# A minibinder for a TolB-like translocation protein

The target is a TolB-like translocation protein from Actinomycetes, or possibly one domain of it.

Target sequence: MRRAWLALAAALLLGTAATVYMTHTATPTPAVPPTSLRSGQLYFRDGGGQVASVAPADPGGSRQQSGLRCDRFAAAWPTAVCLTADVTNGLPTTTAVILDRDLRETRRLHLAGIPSRAGVSPSGRMVAWTVFVTGDSYNQGGFSTWTGILDTRTGYVVTNIENIHLYLTGGRHHAADVNYWGVTFAADDTTFYATVSTRGKTYLVRGDYAAWEARAVLAGVECPSLSPDATRVVYKKPAPGRVPWRLAVLDLRTLRSVDLAEPQGVDDQAIWLDDRTVAYARDGDVYALAADGTGAPRMLVRDASSPTPPLTPR

Starting binder: DVSDAQAEAMADFLLRIMDRREIERLASRYLAEDDGGGDDPLANLSSEARAYLEFLVAAFRKWRRRRR

All structures and outcomes here are computed, so every statement about binding is a prediction, not a measurement.

## Around the end of the first helix

The mutant Ile17Gln/Arg21Glu is predicted to be harmful, and the starting binder remains the template, the design on which further substitutions are made. Binder Ile17 rests against the target's Ser116, Phe132 and Trp181, while Arg21 only grazes the surface. The mutant has no reliable pose. A polar amide probably suits that aromatic patch poorly, though the charge reversal could contribute.

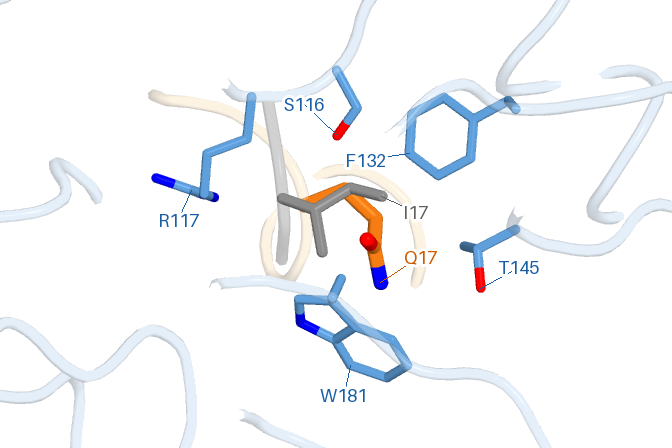
Ile17Gln, with the old side chain in gray, the new in orange, and target residues including Ser116, Phe132 and Trp181 in blue. These views use one predicted model apiece and draw its polar contacts as dashes; the text goes by what most predictions agree on, which may be fewer bonds.

Met18Phe/Leu31Glu is predicted to be harmful. Binder Met18, in the loop after helix 1, lies against the target's Ile114 and Ser116, whereas Leu31 makes no lasting contact. The mutant cannot be placed with confidence, perhaps because a rigid ring fits less well than flexible methionine.

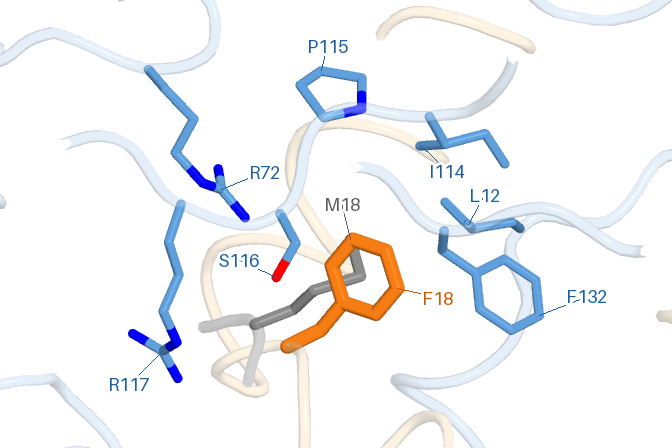
Met18Phe near target Ile114, Ser116 and Phe132.

For Leu31Lys/Glu33Met the prediction is harmless, with no real change, and the template stays. Binder position 31 still has no steady partner. Met33 trades glutamate's contact with target Thr88 for Val87 and Gly90, and binder Tyr30 gains a hydrogen bond to the Gly90 backbone. This edge seems tolerant.

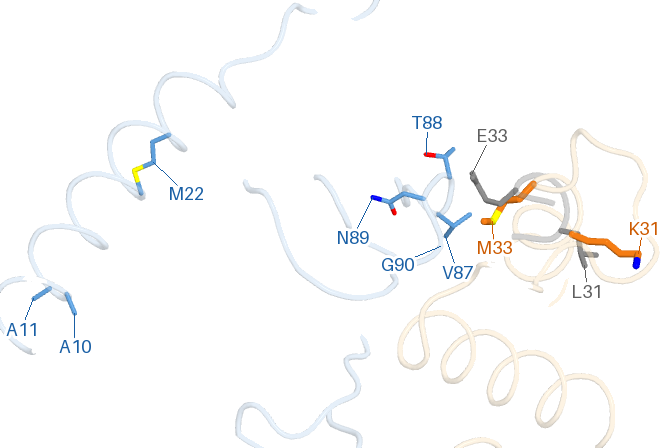
Glu33Met and Leu31Lys, with target residues including Val87, Thr88 and Gly90.

Ile17Arg/Ala49Arg is predicted to be harmful, leaving no dependable pose. It puts a charge where binder Ile17 meets the target's aromatic rings, and a long side chain where Ala49, in helix 3, brushes target Gly90, Leu91 and Pro92. Together with the glutamine mutant, this suggests that position 17 prefers a nonpolar residue, although neither substitution is tested alone.

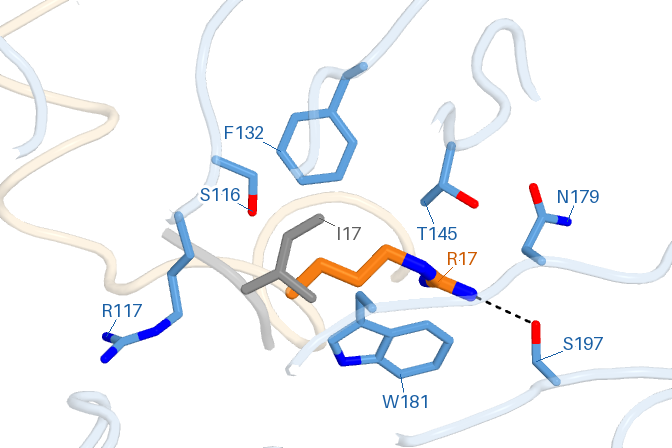
Ile17Arg near target Ser116, Phe132 and Trp181.

## The connecting loop and the second and third helices

Asp19Phe/Tyr52Phe is predicted to be harmful. In the template, the binder's loop residue Asp19 forms a salt bridge with target Arg72 but also sits close to the like charge of Asp268. Binder Tyr52 covers target Pro92, Ile114 and neighboring residues, and hydrogen-bonds to the backbone of Phe132 and Thr134. The mutant removes both polar groups and has no trustworthy pose, so the cause stays open.

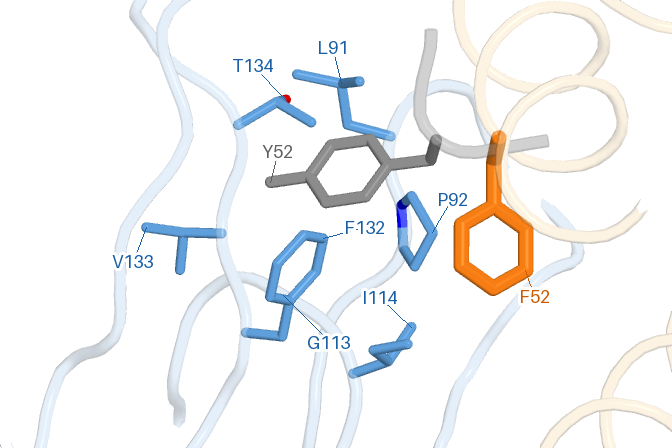
Tyr52Phe near target Pro92, Ile114, Phe132 and Thr134.

The prediction for Ser28Phe/Arg29Met is harmful, with no convincing pose. In helix 2, binder Ser28 has no steady partner, while Arg29 pairs with target Asp71 and hydrogen-bonds to the Ala85 backbone. Methionine can do neither, but the new bulk at position 28 could equally be responsible.

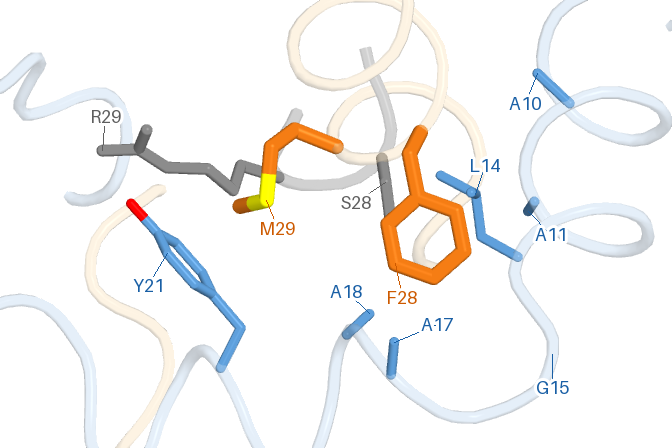
Arg29Met and Ser28Phe laid onto the template's pose, with target residues including Leu14, Ala18 and Tyr21.

Asp19Thr/Tyr52Asn is predicted to be helpful and becomes the template. Binder Thr19 gives up the Arg72 salt bridge and settles against target Asp267 and Asp268, plausibly relieving charge repulsion. Asn52 exchanges tyrosine's broad footprint for contact with target Leu91. The pose shifts, and binder Glu22 gains a salt bridge to target Arg117, while a few contacts elsewhere fall away. Neither substitution can take sole credit, but the lost polar interactions appear dispensable. The earlier double phenylalanine mutant may have suffered more from what it introduced.

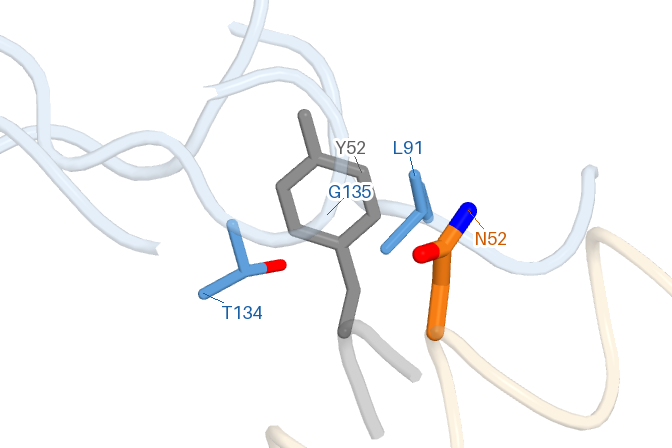
Tyr52Asn with the old binder laid onto the new pose, near target Leu91, Thr134 and Gly135.

## The hydrophobic face of helix 1 and Met18

Phe13Tyr/Leu31Ile is predicted to be very harmful. Binder Phe13 nestles among the target's Phe132, Phe143, Thr145, Asn179 and Trp181, whereas Leu31 only skims target Leu12. No reliable pose remains. Since position 31 has accepted lysine, the likelier cause is a hydroxyl with no room or partner at position 13.

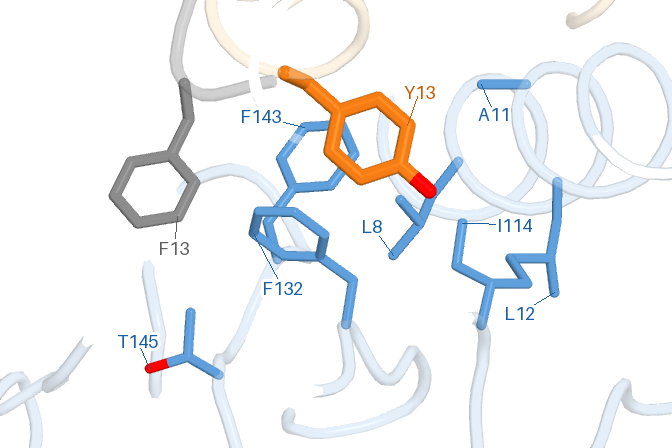
Phe13Tyr near target Phe132, Phe143 and Thr145.

Ala9Phe/Met18Ile is likewise predicted to be very harmful, and its placement is uncertain. Binder Ala9 just reaches target Phe143, where a ring might crowd the interface. Isoleucine also branches close to the backbone, which may disturb the fit that Met18 has against target Ile114 and Ser116.

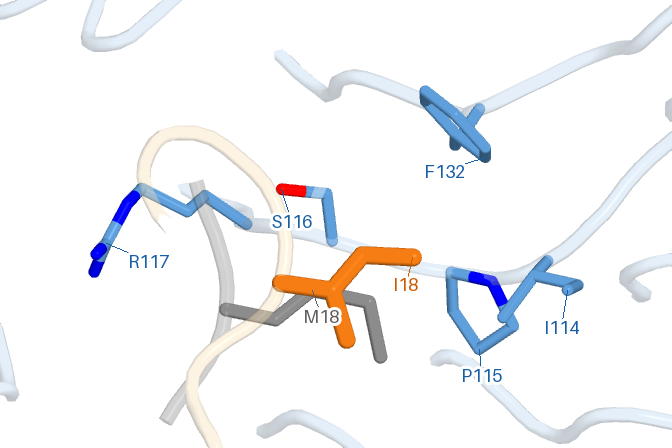
Met18Ile near target Ile114, Ser116 and Phe132.

With Glu8Asp/Met18Arg, the predicted effect is very harmful, and the binder has no well-defined position. Binder Glu8 has no lasting contact, so suspicion falls on the charge introduced at position 18, beside the target's nonpolar Ile114. Aspartate could also weaken helix 1.

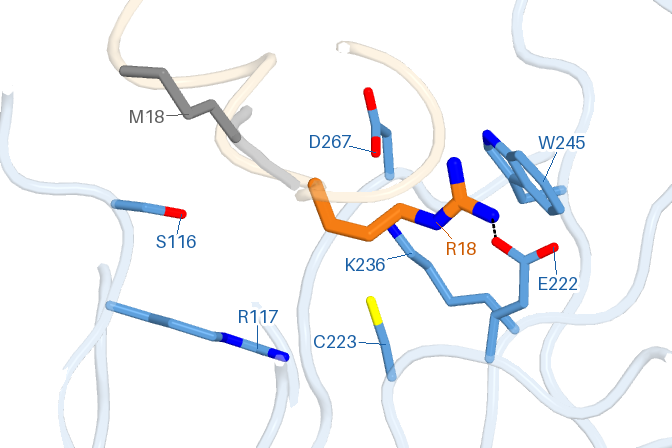
Met18Arg, with target residues including Ser116, Arg117, Glu222 and Asp267.

Leu14Glu/Ala32Met is predicted to be very harmful. Binder Leu14 leans on target Phe132, while Ala32 has no steady partner. The mutant yields no credible pose, probably because a carboxylate is costly to bury against that ring.

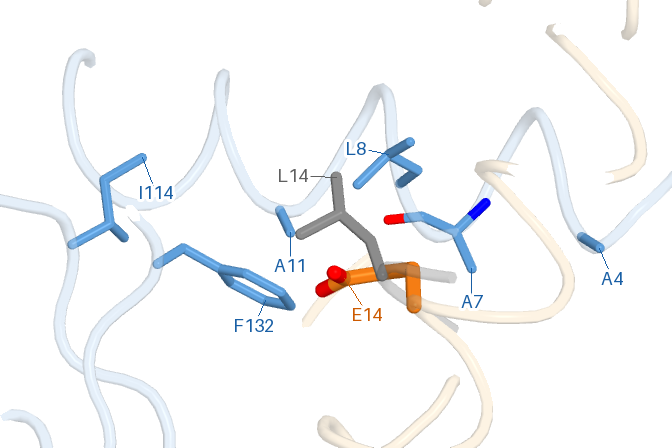
Leu14Glu, with target residues including Ile114 and Phe132.

Met18Val/Leu31Gln is predicted to be harmful. Binder Val18 keeps contact with target Ser116 but loses Ile114, and Gln31 loses leucine's slight touch on target Leu12. The pose shifts, breaking the salt bridge from binder Arg20 to target Asp267 and the contact of binder Glu33 with target Val87. Valine may simply lack methionine's reach.

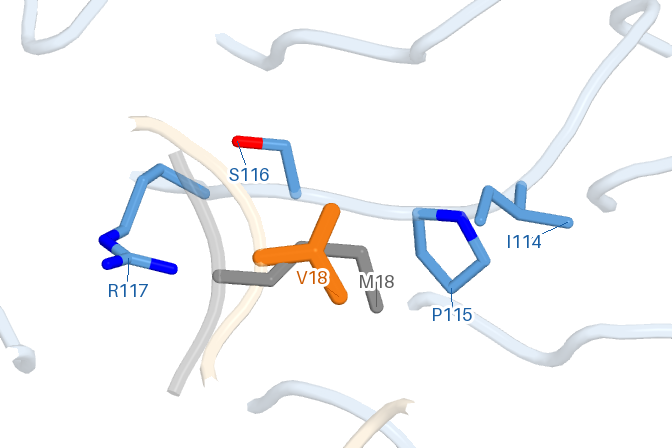
Met18Val near target Ile114, Pro115, Ser116 and Arg117.

Met10Trp/Met18Ile is predicted to be very harmful, without a dependable pose. Binder Met10 lies against target Phe132 and Phe143, where tryptophan may be too large. Every replacement of Met18 has accompanied a predicted loss, suggesting that its long, neutral, unbranched chain matters, though each comes with a second substitution.

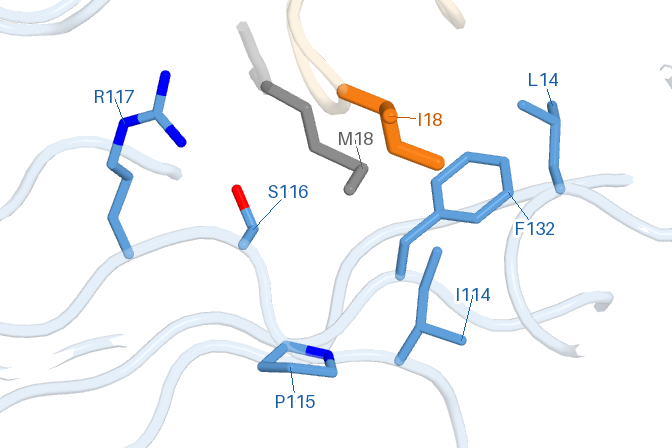
Met18Ile near target Ile114, Pro115, Ser116 and Phe132.

## Helix 2 and the charged surface

Arg20Ser/Arg29Pro is predicted to be helpful and is carried forward as the template. Binder Ser20 keeps the backbone hydrogen bond to target Asp267 and replaces the salt bridge with a side-chain hydrogen bond. Pro29 abandons target Asp71 and Ala85 to rest on Val87. As the pose shifts, binder Asn52 reaches target Gly135 and binder Leu53 meets target Gly90 and Leu91, while binder residues 18, 30 and 33 each lose some packing.

The gain may come from this reseating, though the contacts do not say which substitution drives it. Arg29's salt bridge is dispensable here, so its loss may not explain the earlier methionine mutant.

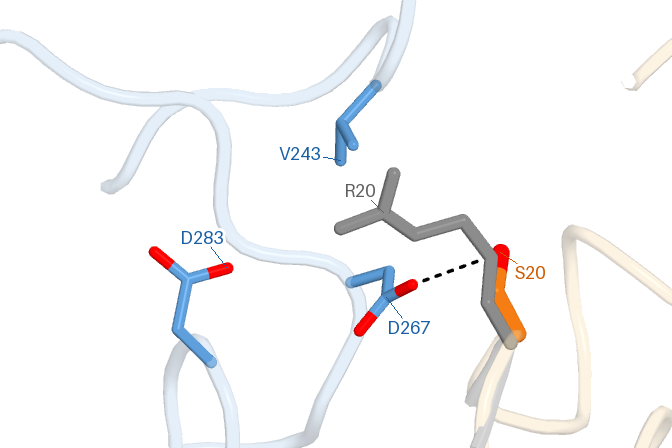
Arg20Ser near target Val243, Asp267 and Asp283.

Arg16His/Leu26Tyr, predicted to be helpful, becomes the template in turn. At the end of helix 1, binder His16 retains the backbone hydrogen bonds to target Trp181 and Lys236 and the packing against Trp181 and Trp245. It also contacts target Glu222, with a hydrogen bond replacing arginine's salt bridge. Where binder Leu26 touched target Pro115, tyrosine spreads across Asp71, Ala85, Val87 and Ile114 too. That broader coverage is a plausible benefit, although histidine may share the credit.

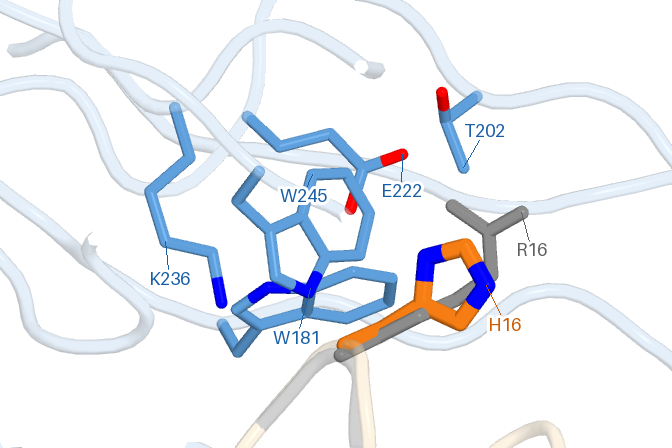
Arg16His near target Trp181, Glu222, Lys236 and Trp245.

Tyr26Thr/Leu53Met is predicted to be harmful. Binder Met53 keeps leucine's contacts with target Gly90 and Leu91, but Thr26 reaches only target Ile114. Binder Ile17 also loses its hold on target Arg117 and Thr145, and binder Arg25 its hydrogen bond to the target's Asp71 backbone. Added packing between binder Glu22 and target Arg72 does not compensate. The pattern points to the value of a large ring at position 26.

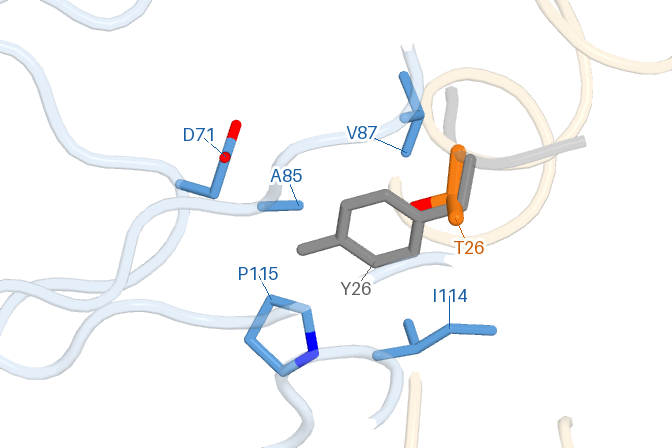
Tyr26Thr near target Asp71, Ala85, Val87, Ile114 and Pro115.

For Glu22Arg/Glu48Asp, the prediction is very harmful, with no reliable pose. Binder Glu48 has no steady contact, but Glu22 forms salt bridges with target Arg72 and Arg117. Arginine there would probably turn attraction into repulsion.

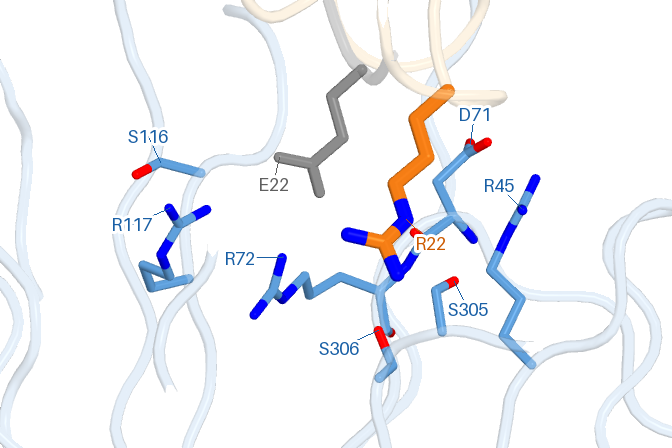
Glu22Arg laid onto the template's pose, near target Asp71, Arg72 and Arg117.

## What the target wants

The best design carries Arg16His/Asp19Thr/Arg20Ser/Leu26Tyr/Arg29Pro/Tyr52Asn. Its modelled interface is confident, and it is predicted to bind far better than the starting binder.

Final sequence: DVSDAQAEAMADFLLHIMTSREIERYASPYLAEDDGGGDDPLANLSSEARANLEFLVAAFRKWRRRRR

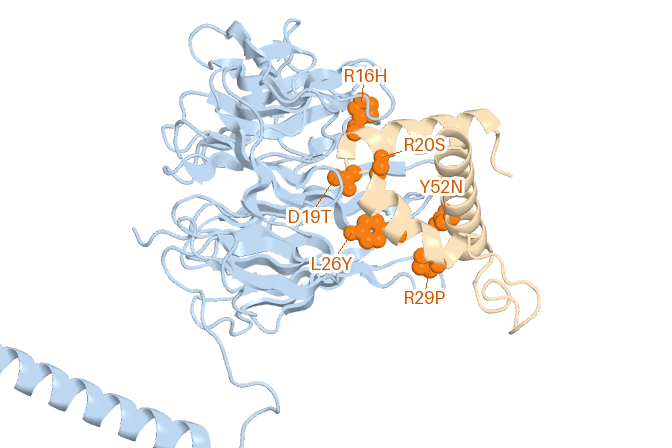
The final complex, with the target in pale blue, the binder in pale orange, and side chains that differ from the start as orange spheres.

The predictions favor a closely fitted nonpolar face, with binder Met10, Phe13, Leu14 and Ile17 against the target patch formed by Phe132, Phe143 and Trp181, and flexible Met18 beside target Ile114. They also favor an acid at binder position 22, facing target Arg72 and Arg117, and a broad aromatic at 26, spanning target Val87, Ile114 and Pro115.

Around this core, the preferred designs have histidine at binder position 16 beside target Glu222, and small neutral polar residues at 19 and 20 beside target Asp267 and Asp268. Binder Pro29 rests on target Val87, and compact Asn52 accompanies helix 3 as it settles near target Leu91 and Thr134. These preferences all come from paired substitutions, so individual contributions remain inferred.

The predictions argue against added charge, polarity or bulk on the nonpolar face, against replacing Met18, against shrinking Tyr26, and against a positive charge at position 22. They give little reason to keep every salt bridge, since each improvement gives one up.